Side-chain requirements of a minibinder against a DUF2202 protein

The site considered here, on a DUF2202 domain-containing protein from Bacteria candidate phyla, poses a problem of mixed chemistry. Its largely helical surface places nonpolar side chains among lysines, glutamines, a serine and an aspartate. Covering nonpolar surface is generally favorable, but removing water from polar groups is costly unless they find new partners. A 68-residue minibinder must balance the two. All structures and effects described below come from computational prediction, not from measurement.

Target sequence: MEVADLTYPAAQLPSSVATALDLALDDEYKALATYQATVESLGAVRPFIMIIRAEEQHIAALKALYDKYSLEIPANRWLGNIASPSTLQQACSDGVQAEIANAALYQEQLLPQVVQYPDITSVFMALSQASEQKHLPAFEKCQ

Starting binder sequence: QPTFSAREFEIRHRAFFAELAGPDPKGRTLEDMSDEEIEALAERLYRKYFGPPNDDLPYAIEAAKLRR

Modelled complex:
């Protein structure tokens, strides 16, 4: 066997790590679909338009991990399937709850499962901190 | 494989992100940095907290850009 064969094929990821990637991506997909539905209903209002762009970047970063580990990328099951809030205040209040839950998902459930994977940990920590330190305060201002 | 225990790894990642987003000696915020500046900063902090660059570095760089 050649020493240069130090790659980590996707089939060697623990199921807990693959599940953590699926849960992270699904939660980011849900956030994107929810905030897009809000913009469709209420117009291109802040902070939604800016946070939608951030969610697209979060999704792209997660998809890069799927590609690295040769995993099949799930489709976004939430697009077109989320009811729109009727007021900005309710949309922002929903955003507060969603971002609290998203940060808690990473910190309490997902990060403990990926501690041995520096690449995944780096991305998960950034996404958790964006929810907690940027998105949550933004939604709090309009709830 | 990992050179750090799970606990040590968590500590180093927290330190990495704390310094990335923390006080800048030159008074710049992360929002004010170009992609090139963030890439250079992330690589410097990666070396500080994790050692020589490897195939994980691109993900630390992307994480730094996401934190912006």
């Amino acid at each position: 066997m050649e020493v240069a064969d130090l790659t980590y094929p996707a089939a060697q990821l623990p199921s807990s790590v693959a599940t953590a990637l699926d849960l992270a991506l699904d939660d980011e997909y849900k956030a994107l679909a929810t905030y897009q539905a809000t913009v469709e209903s209420l117009g291109a209002v802040r902070p939604f338009i800016m946070i939608i762009r951030a969610e697209e970047q979060h999704i792209a970063a997660l998809k890069a991990l799927y590609d690295k580990y040769s995993l099949e990328i799930p489709a976004n099951r939430w697009l077109g399937n989320i009811a729109s809030p009727s007021t900005l205040q309710q949309a922002c209040s929903d955003g507060v709850q969603a971002e609290i839950a998203n940060a808690a998902l990473y910190q309490e459930q997902l990060l403990p499962q990926v501690v041995q994977y520096p690449d995944i940990t780096s991305v998960f920590m950034a996404l958790s901190q964006a929810s907690e330190q940027k998105h949550l305060p933004a939604f709090e201002k309009c709830q | 494989q990992p050179t750090f225990s799970a606990r040590e790894f968590e500590i180093r990642h927290r330190a990495f992100f704390a310094e990335l987003a923390g006080p800048d000696p030159k008074g710049r915020t992360l929002e004010d940095m170009s992609d090139e500046e963030i890439e250079a900063l992330a690589e410097r902090l990666y070396r500080k907290y994790f050692g020589p660059p490897n195939d994980d570095l691109p993900y630390a760089i992307e994480a730094a850009k996401l934190r912006r």

Each trial makes substitutions in the template, the best binder so far, and is judged against it.

(1) F17I with R68L gives a far looser predicted hold on the target than the starting template has. The binder's Phe17, in helix 1, lies against target Met125, Ala126 and Gln129, while its terminal Arg68 makes a backbone hydrogen bond to target Lys134. The variant cannot be placed reliably on the target. A branched isoleucine may cover this patch less well than a broad ring, but the two substitutions cannot be separated. Neither is kept.

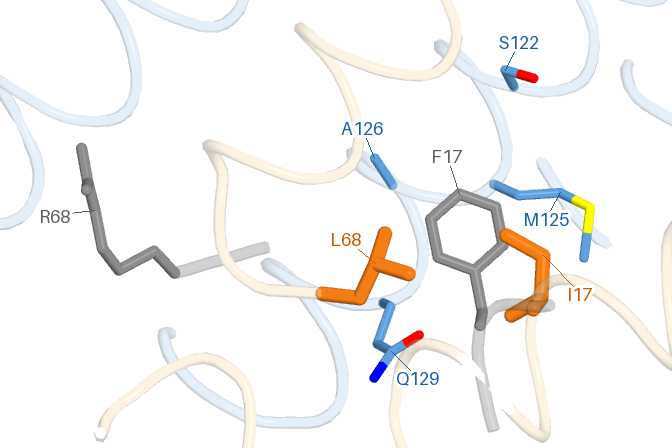
F17I and R68L with target Ser122, Met125, Ala126 and Gln129; in close-ups, old side chains are gray, new ones orange and target residues blue. Only one of the repeated predictions is pictured each time, with dashes for its possible hydrogen bonds; only those that persist from model to model count as bonds in the text.

(2) E31Q with R67L looks, in prediction, like a large improvement. Binder position 31, in a loop, makes no lasting target contact as either residue. The binder's Arg67, in helix 3, hydrogen-bonds to target Gln129 and Gln133; leucine instead rests on target Ala126 and Gln129 and makes a backbone hydrogen bond to Lys134. Elsewhere, binder Asp55 gains a salt bridge to target Lys68 and binder His13 reaches target Pro118, while binder Phe17 loses target Gln129. Trading exposed hydrogen bonds for nonpolar packing is a plausible cause, although neither substitution is tested alone. Both enter the template.

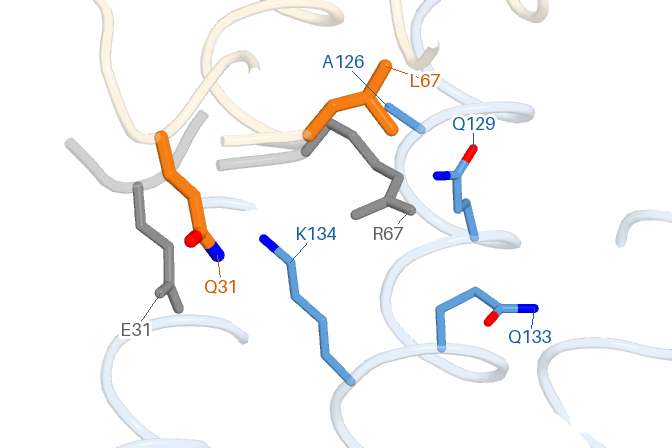
R67L and E31Q, with target Ala126, Gln129, Gln133 and Lys134.

(3) Y59F leaves the design a stronger predicted binder. Both rings, projecting from helix 3, contact target Ala64, Leu65, Lys68, Asp119 and Val123, so the contacts alone do not explain the gain. One inference is that the tyrosine hydroxyl gives up water here without receiving a hydrogen bond in return, a cost that phenylalanine avoids. Phe59 is carried forward in the binder.

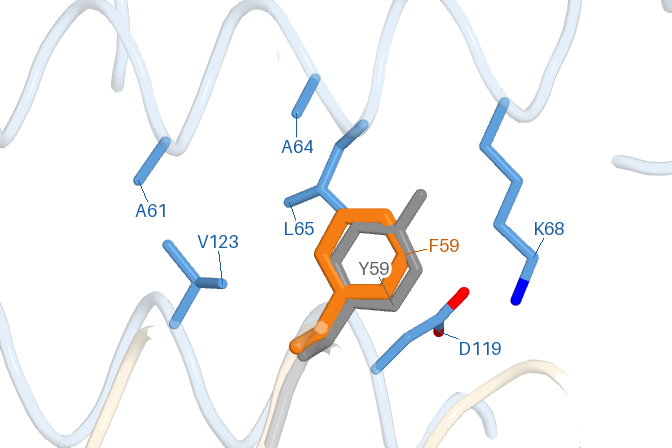
Y59F among target Ala64, Leu65, Lys68, Asp119 and Val123.

(4) R14K leaves computed binding essentially unchanged. The binder's Arg14, in helix 1, only grazes target Met125, and lysine makes no persistent contact. Exchanging one long, positive side chain for another at the margin of the interface appears to matter little. The template keeps arginine.

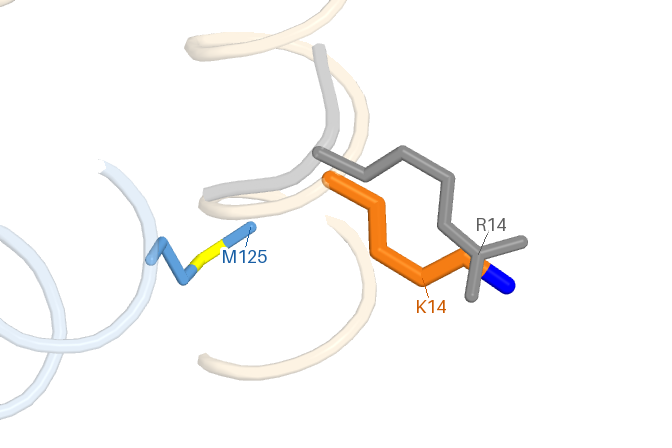
R14K near target Met125.

(5) If the binder takes F59E and A60Y, its complex is expected to form far less readily. In helix 3 of the template, Phe59 meets five target side chains, including Leu65 and Val123, whereas Ala60 just brushes target Ser122. No dependable bound arrangement emerges for the variant. Glutamate would bring a negative charge onto nonpolar surface beside target Asp119, and tyrosine might crowd the target helix. Either could be responsible, and both are discarded.

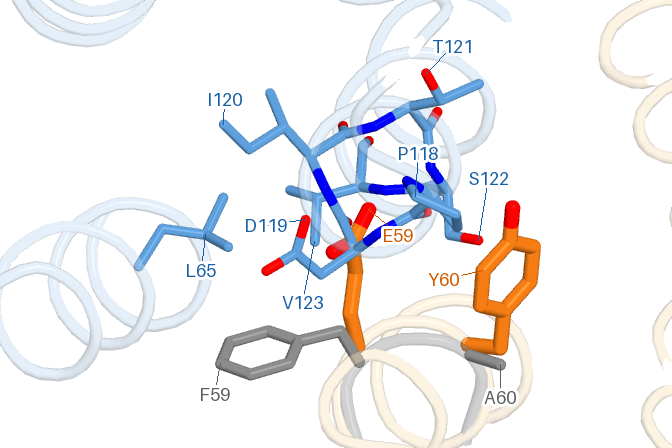
F59E and A60Y laid onto the template's pose, with target Leu65, Asp119, Ser122 and Val123.

(6) D55H appears, by calculation, to compromise binding. The binder's Asp55, in the loop before helix 3, engages target Lys68 through a salt bridge, a backbone hydrogen bond and packing. Histidine gives up all three and touches target Leu6 instead. Being mostly neutral, it is presumably a poor substitute for a carboxylate beside lysine. Aspartate stays.

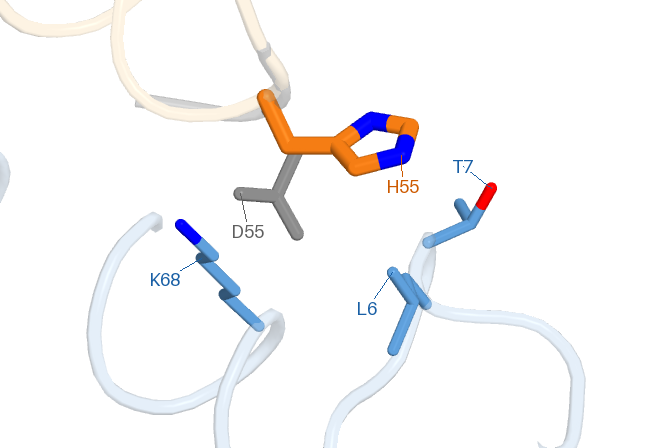
D55H with target Leu6, Thr7 and Lys68.

(7) Judged against the template, the D56I variant has a far looser modelled hold. The binder's Asp56, in helix 3, forms a second salt bridge to target Lys68 and lies against target Pro118 and Asp119. Isoleucine preserves that packing and removes the like charge near target Asp119, but the salt bridge disappears, and binder Asp55 loses its backbone hydrogen bond and packing with the lysine. The attraction evidently outweighs the nearby repulsion, and the template is unchanged.

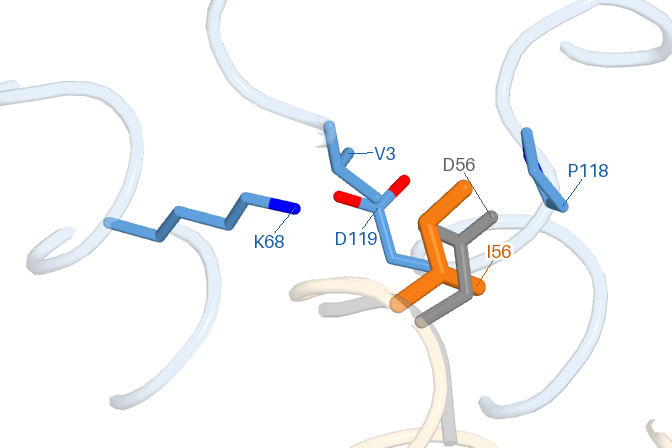
D56I with target Val3, Lys68, Pro118 and Asp119.

(8) R14H with D56E looks like a large step backward in predicted binding. Histidine at binder position 14 skims target Met125 much as arginine does. Binder Glu56 retains the charge and the packing against target Pro118 and Asp119, yet fails to bridge to target Lys68, with which binder Asp55 also loses contacts. The extra methylene may misplace the carboxylate, though a contribution from R14H cannot be excluded. Neither is retained.

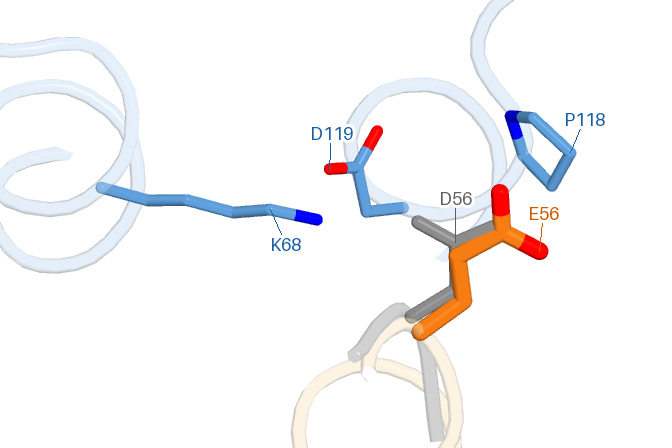
D56E with target Lys68, Pro118 and Asp119.

(9) H13Y makes the design a much weaker binder in prediction. The binder's His13, in helix 1, sits against target Pro118, Thr121 and Met125. Tyrosine exchanges the methionine contact for target Ser122, and hydrogen-bonds to that serine and to the backbone of target Pro118. The lost packing may matter, and new hydrogen bonds need not repay the cost of displacing water, but the contacts do not explain so large a decline. Histidine remains.

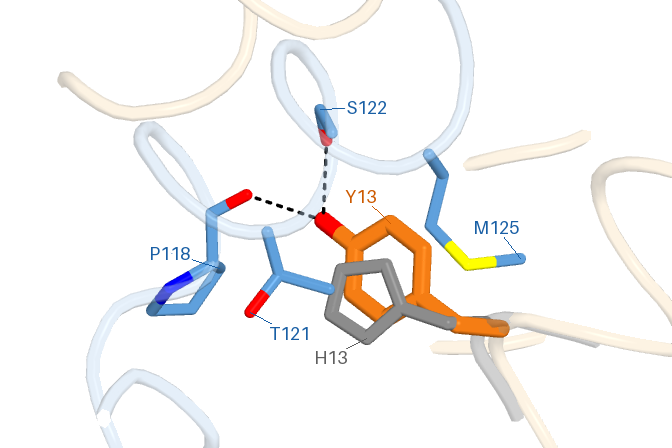
H13Y with target Pro118, Thr121, Ser122 and Met125.

(10) With H13W and D55T, computed binding is impaired. Binder Trp13, like tyrosine, trades target Met125 for Ser122. Binder Thr55 hydrogen-bonds to target Lys68 but cannot supply aspartate's salt bridge. In addition, binder Phe59 gains a backbone hydrogen bond to target Ser122, and binder Phe9 loses target Pro118. Either substitution could account for the decline, which is milder than with tyrosine alone, so ring size is unlikely to be the whole explanation. The pair is set aside.

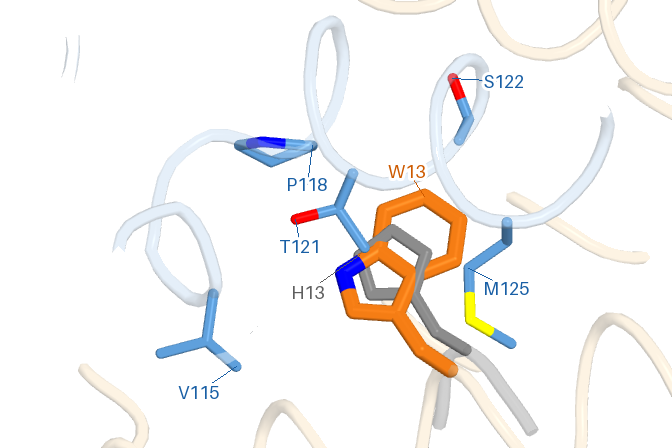
H13W with target Pro118, Thr121, Ser122 and Met125.

(11) With F17S, the complex is predicted to form less readily. The template's Phe17 covers target Ser122, Met125 and Ala126. Serine maintains none of these contacts, although binder His13 now reaches target Ser122. A small polar side chain probably leaves this largely nonpolar patch uncovered, and phenylalanine is kept.

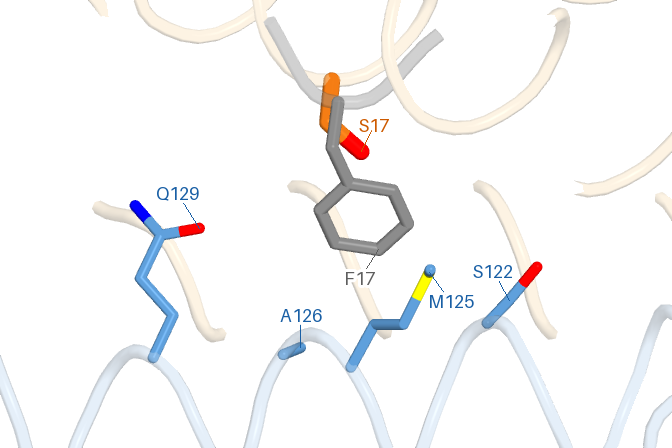
F17S with target Ser122, Met125, Ala126 and Gln129.

(12) F9H appears neutral for modelled binding. The binder's Phe9, in helix 1, leans on target Val115 and Pro118, both of which histidine touches only lightly. Since reduced contact carries no evident penalty, the phenyl ring seems to contribute little here. The template stays as it is.

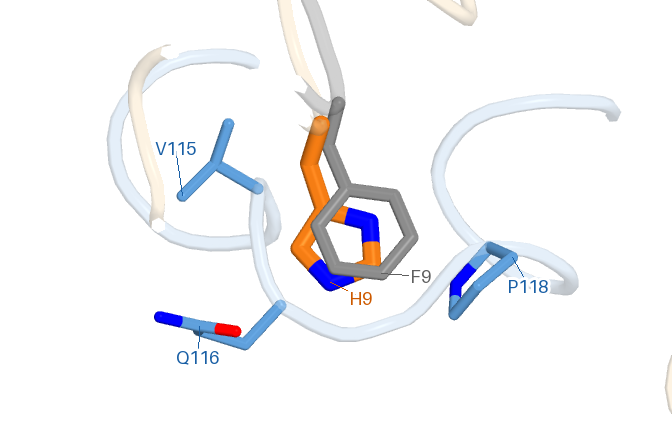
F9H with target Val115, Gln116 and Pro118.

(13) Relative to the template, L66D greatly loosens the predicted hold. The binder's Leu66, in helix 3, packs against target Gln57 and Ala126, spanning two helical segments, and the variant has no well-defined position on the target. Aspartate is shorter and strongly hydrated, so it probably sacrifices packing while introducing a charge that is costly to bury. Leucine is retained.

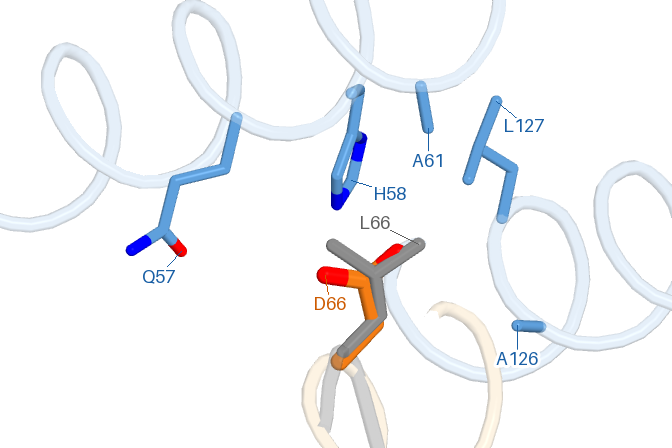
L66D laid onto the template's pose, with target Gln57, His58, Ala61, Ala126 and Leu127.

(14) A6I with H13R looks like a step backward in the calculations. Binder position 6, in helix 1, contacts target Val115 as either residue. Binder Arg13 keeps target Thr121 and Met125 but loses Pro118. Farther away, target Lys68 loses its salt bridge with binder Asp56 and some contacts with binder Asp55. A long, flexible arginine may shift how the binder sits, but its effect is not isolated from that of A6I. Neither is adopted.

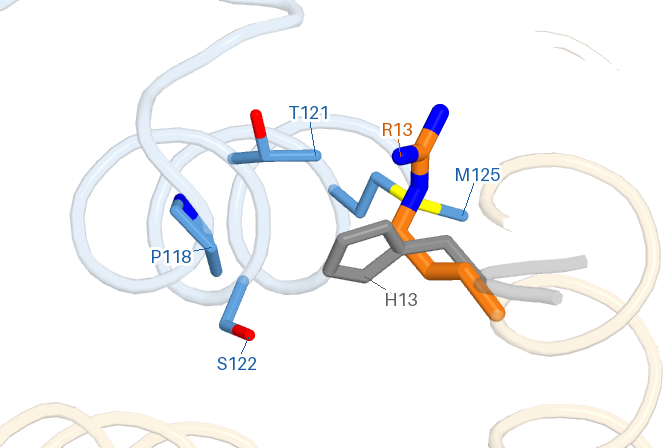
H13R with target Pro118, Thr121, Ser122 and Met125.

(15) F9L yields a stronger predicted binder. Where phenylalanine contacts target Val115 and Pro118, leucine settles against the target's loop residues Val115 and Gln116, and binder His13 gains a hydrogen bond to the backbone of target Pro118. The smaller aliphatic side chain may let helix 1 seat more comfortably. Leu9 joins the template.

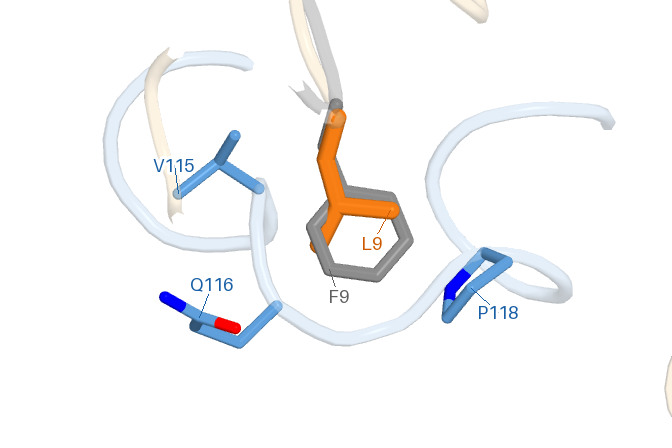
F9L with target Val115, Gln116 and Pro118.

(16) With L9H and D56E, predicted binding is severely impaired. Binder His9 replaces leucine's packing with glancing contacts to target Val115 and Pro118, and binder Glu56 again lacks the salt bridge to target Lys68. Both variants containing D56E thus fare very poorly, which casts suspicion on glutamate, although it is never tested alone. The template takes neither substitution.

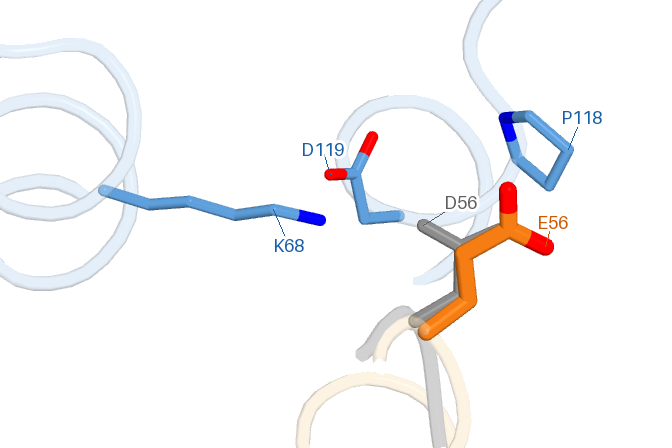
D56E beside target Lys68, Pro118 and Asp119.

(17) If the binder undergoes A63E, its complex is expected to form much less readily. The binder's Ala63, in helix 3, rests its methyl group on target Ser122, and no convincing complex is obtained with glutamate. The helices probably approach too closely to admit a long, charged side chain, although size and charge cannot be distinguished here. Alanine stays.

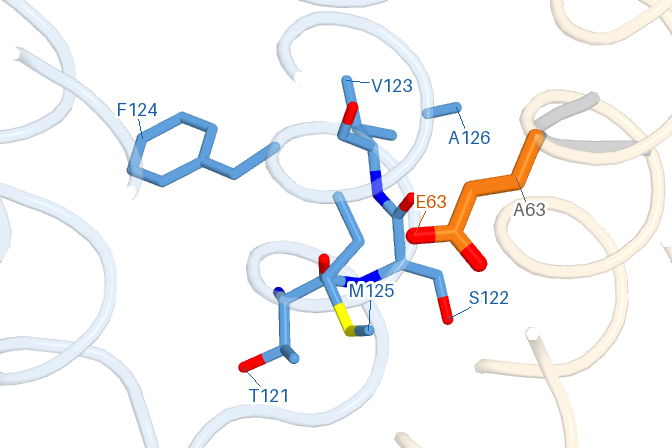
A63E laid onto the template's pose, with the target stretch from Thr121 to Ala126.

(18) D55F appears to compromise computed binding severely. Phenylalanine scarcely reaches target Lys68, forfeiting aspartate's salt bridge, backbone hydrogen bond and packing. Binder His13 also loses its hydrogen bond to target Pro118 and its contact with target Met125. Together with the histidine and threonine variants, this suggests that binder position 55 benefits from a negative charge. The substitution is dropped.

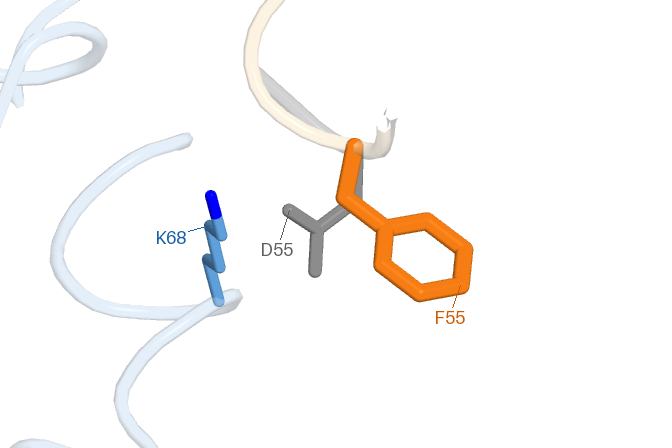
D55F beside target Lys68.

(19) Judged against the template, the L9A variant's predicted hold is neither appreciably firmer nor looser. Alanine retains only a faint contact with target Val115, and binder His13 loses its hydrogen bond to target Pro118. Binder Pro2 takes up the contact with target Gln116, which may compensate. Neither leucine's packing nor that hydrogen bond therefore seems essential. The template keeps leucine.

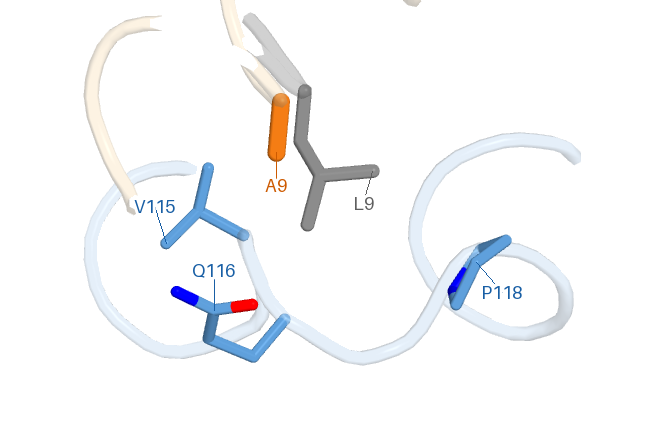
L9A with target Val115, Gln116 and Pro118.

The best design overall is that of trial 15. It carries F9L, E31Q, Y59F and R67L, and is predicted, with a confidently modelled interface, to bind far better than the starting design.

Final binder sequence: QPTFSARELEIRHRAFFAELAGPDPKGRTLQDMSDEEIEALAERLYRKYFGPPNDDLPFAIEAAKLLR

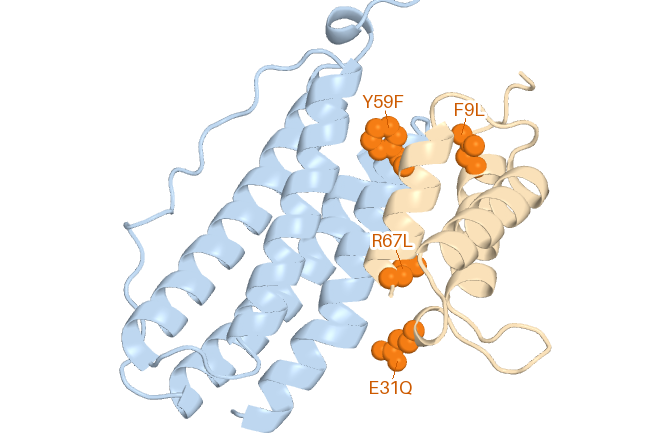
The whole final complex, with the target pale blue, the binder pale orange and side chains that differ from the start as orange spheres.

The predictions favor a binder that combines nonpolar packing with precisely placed negative charge. On helix 3, they favor Phe59 against target Leu65 and Val123, a small Ala63 opposite target Ser122, and Leu66 and Leu67 around target Ala126, although R67L is tested only alongside E31Q. They also favor aspartates at binder positions 55 and 56, both paired with target Lys68. On helix 1, His13 and Phe17 cover the target helix from Pro118 to Ala126. Binder position 9 is more permissive, with leucine preferred to phenylalanine and alanine about as good as leucine, while position 14 accepts either arginine or lysine.

The predictions disfavor acidic side chains on the binder's packing face at positions 63 and 66, and probably 59, as well as losing the ring at 17 or exchanging His13 for the larger residues tried. Every variant that replaces the binder's Asp55 or Asp56 is also predicted to bind less well, even when glutamate preserves the charge.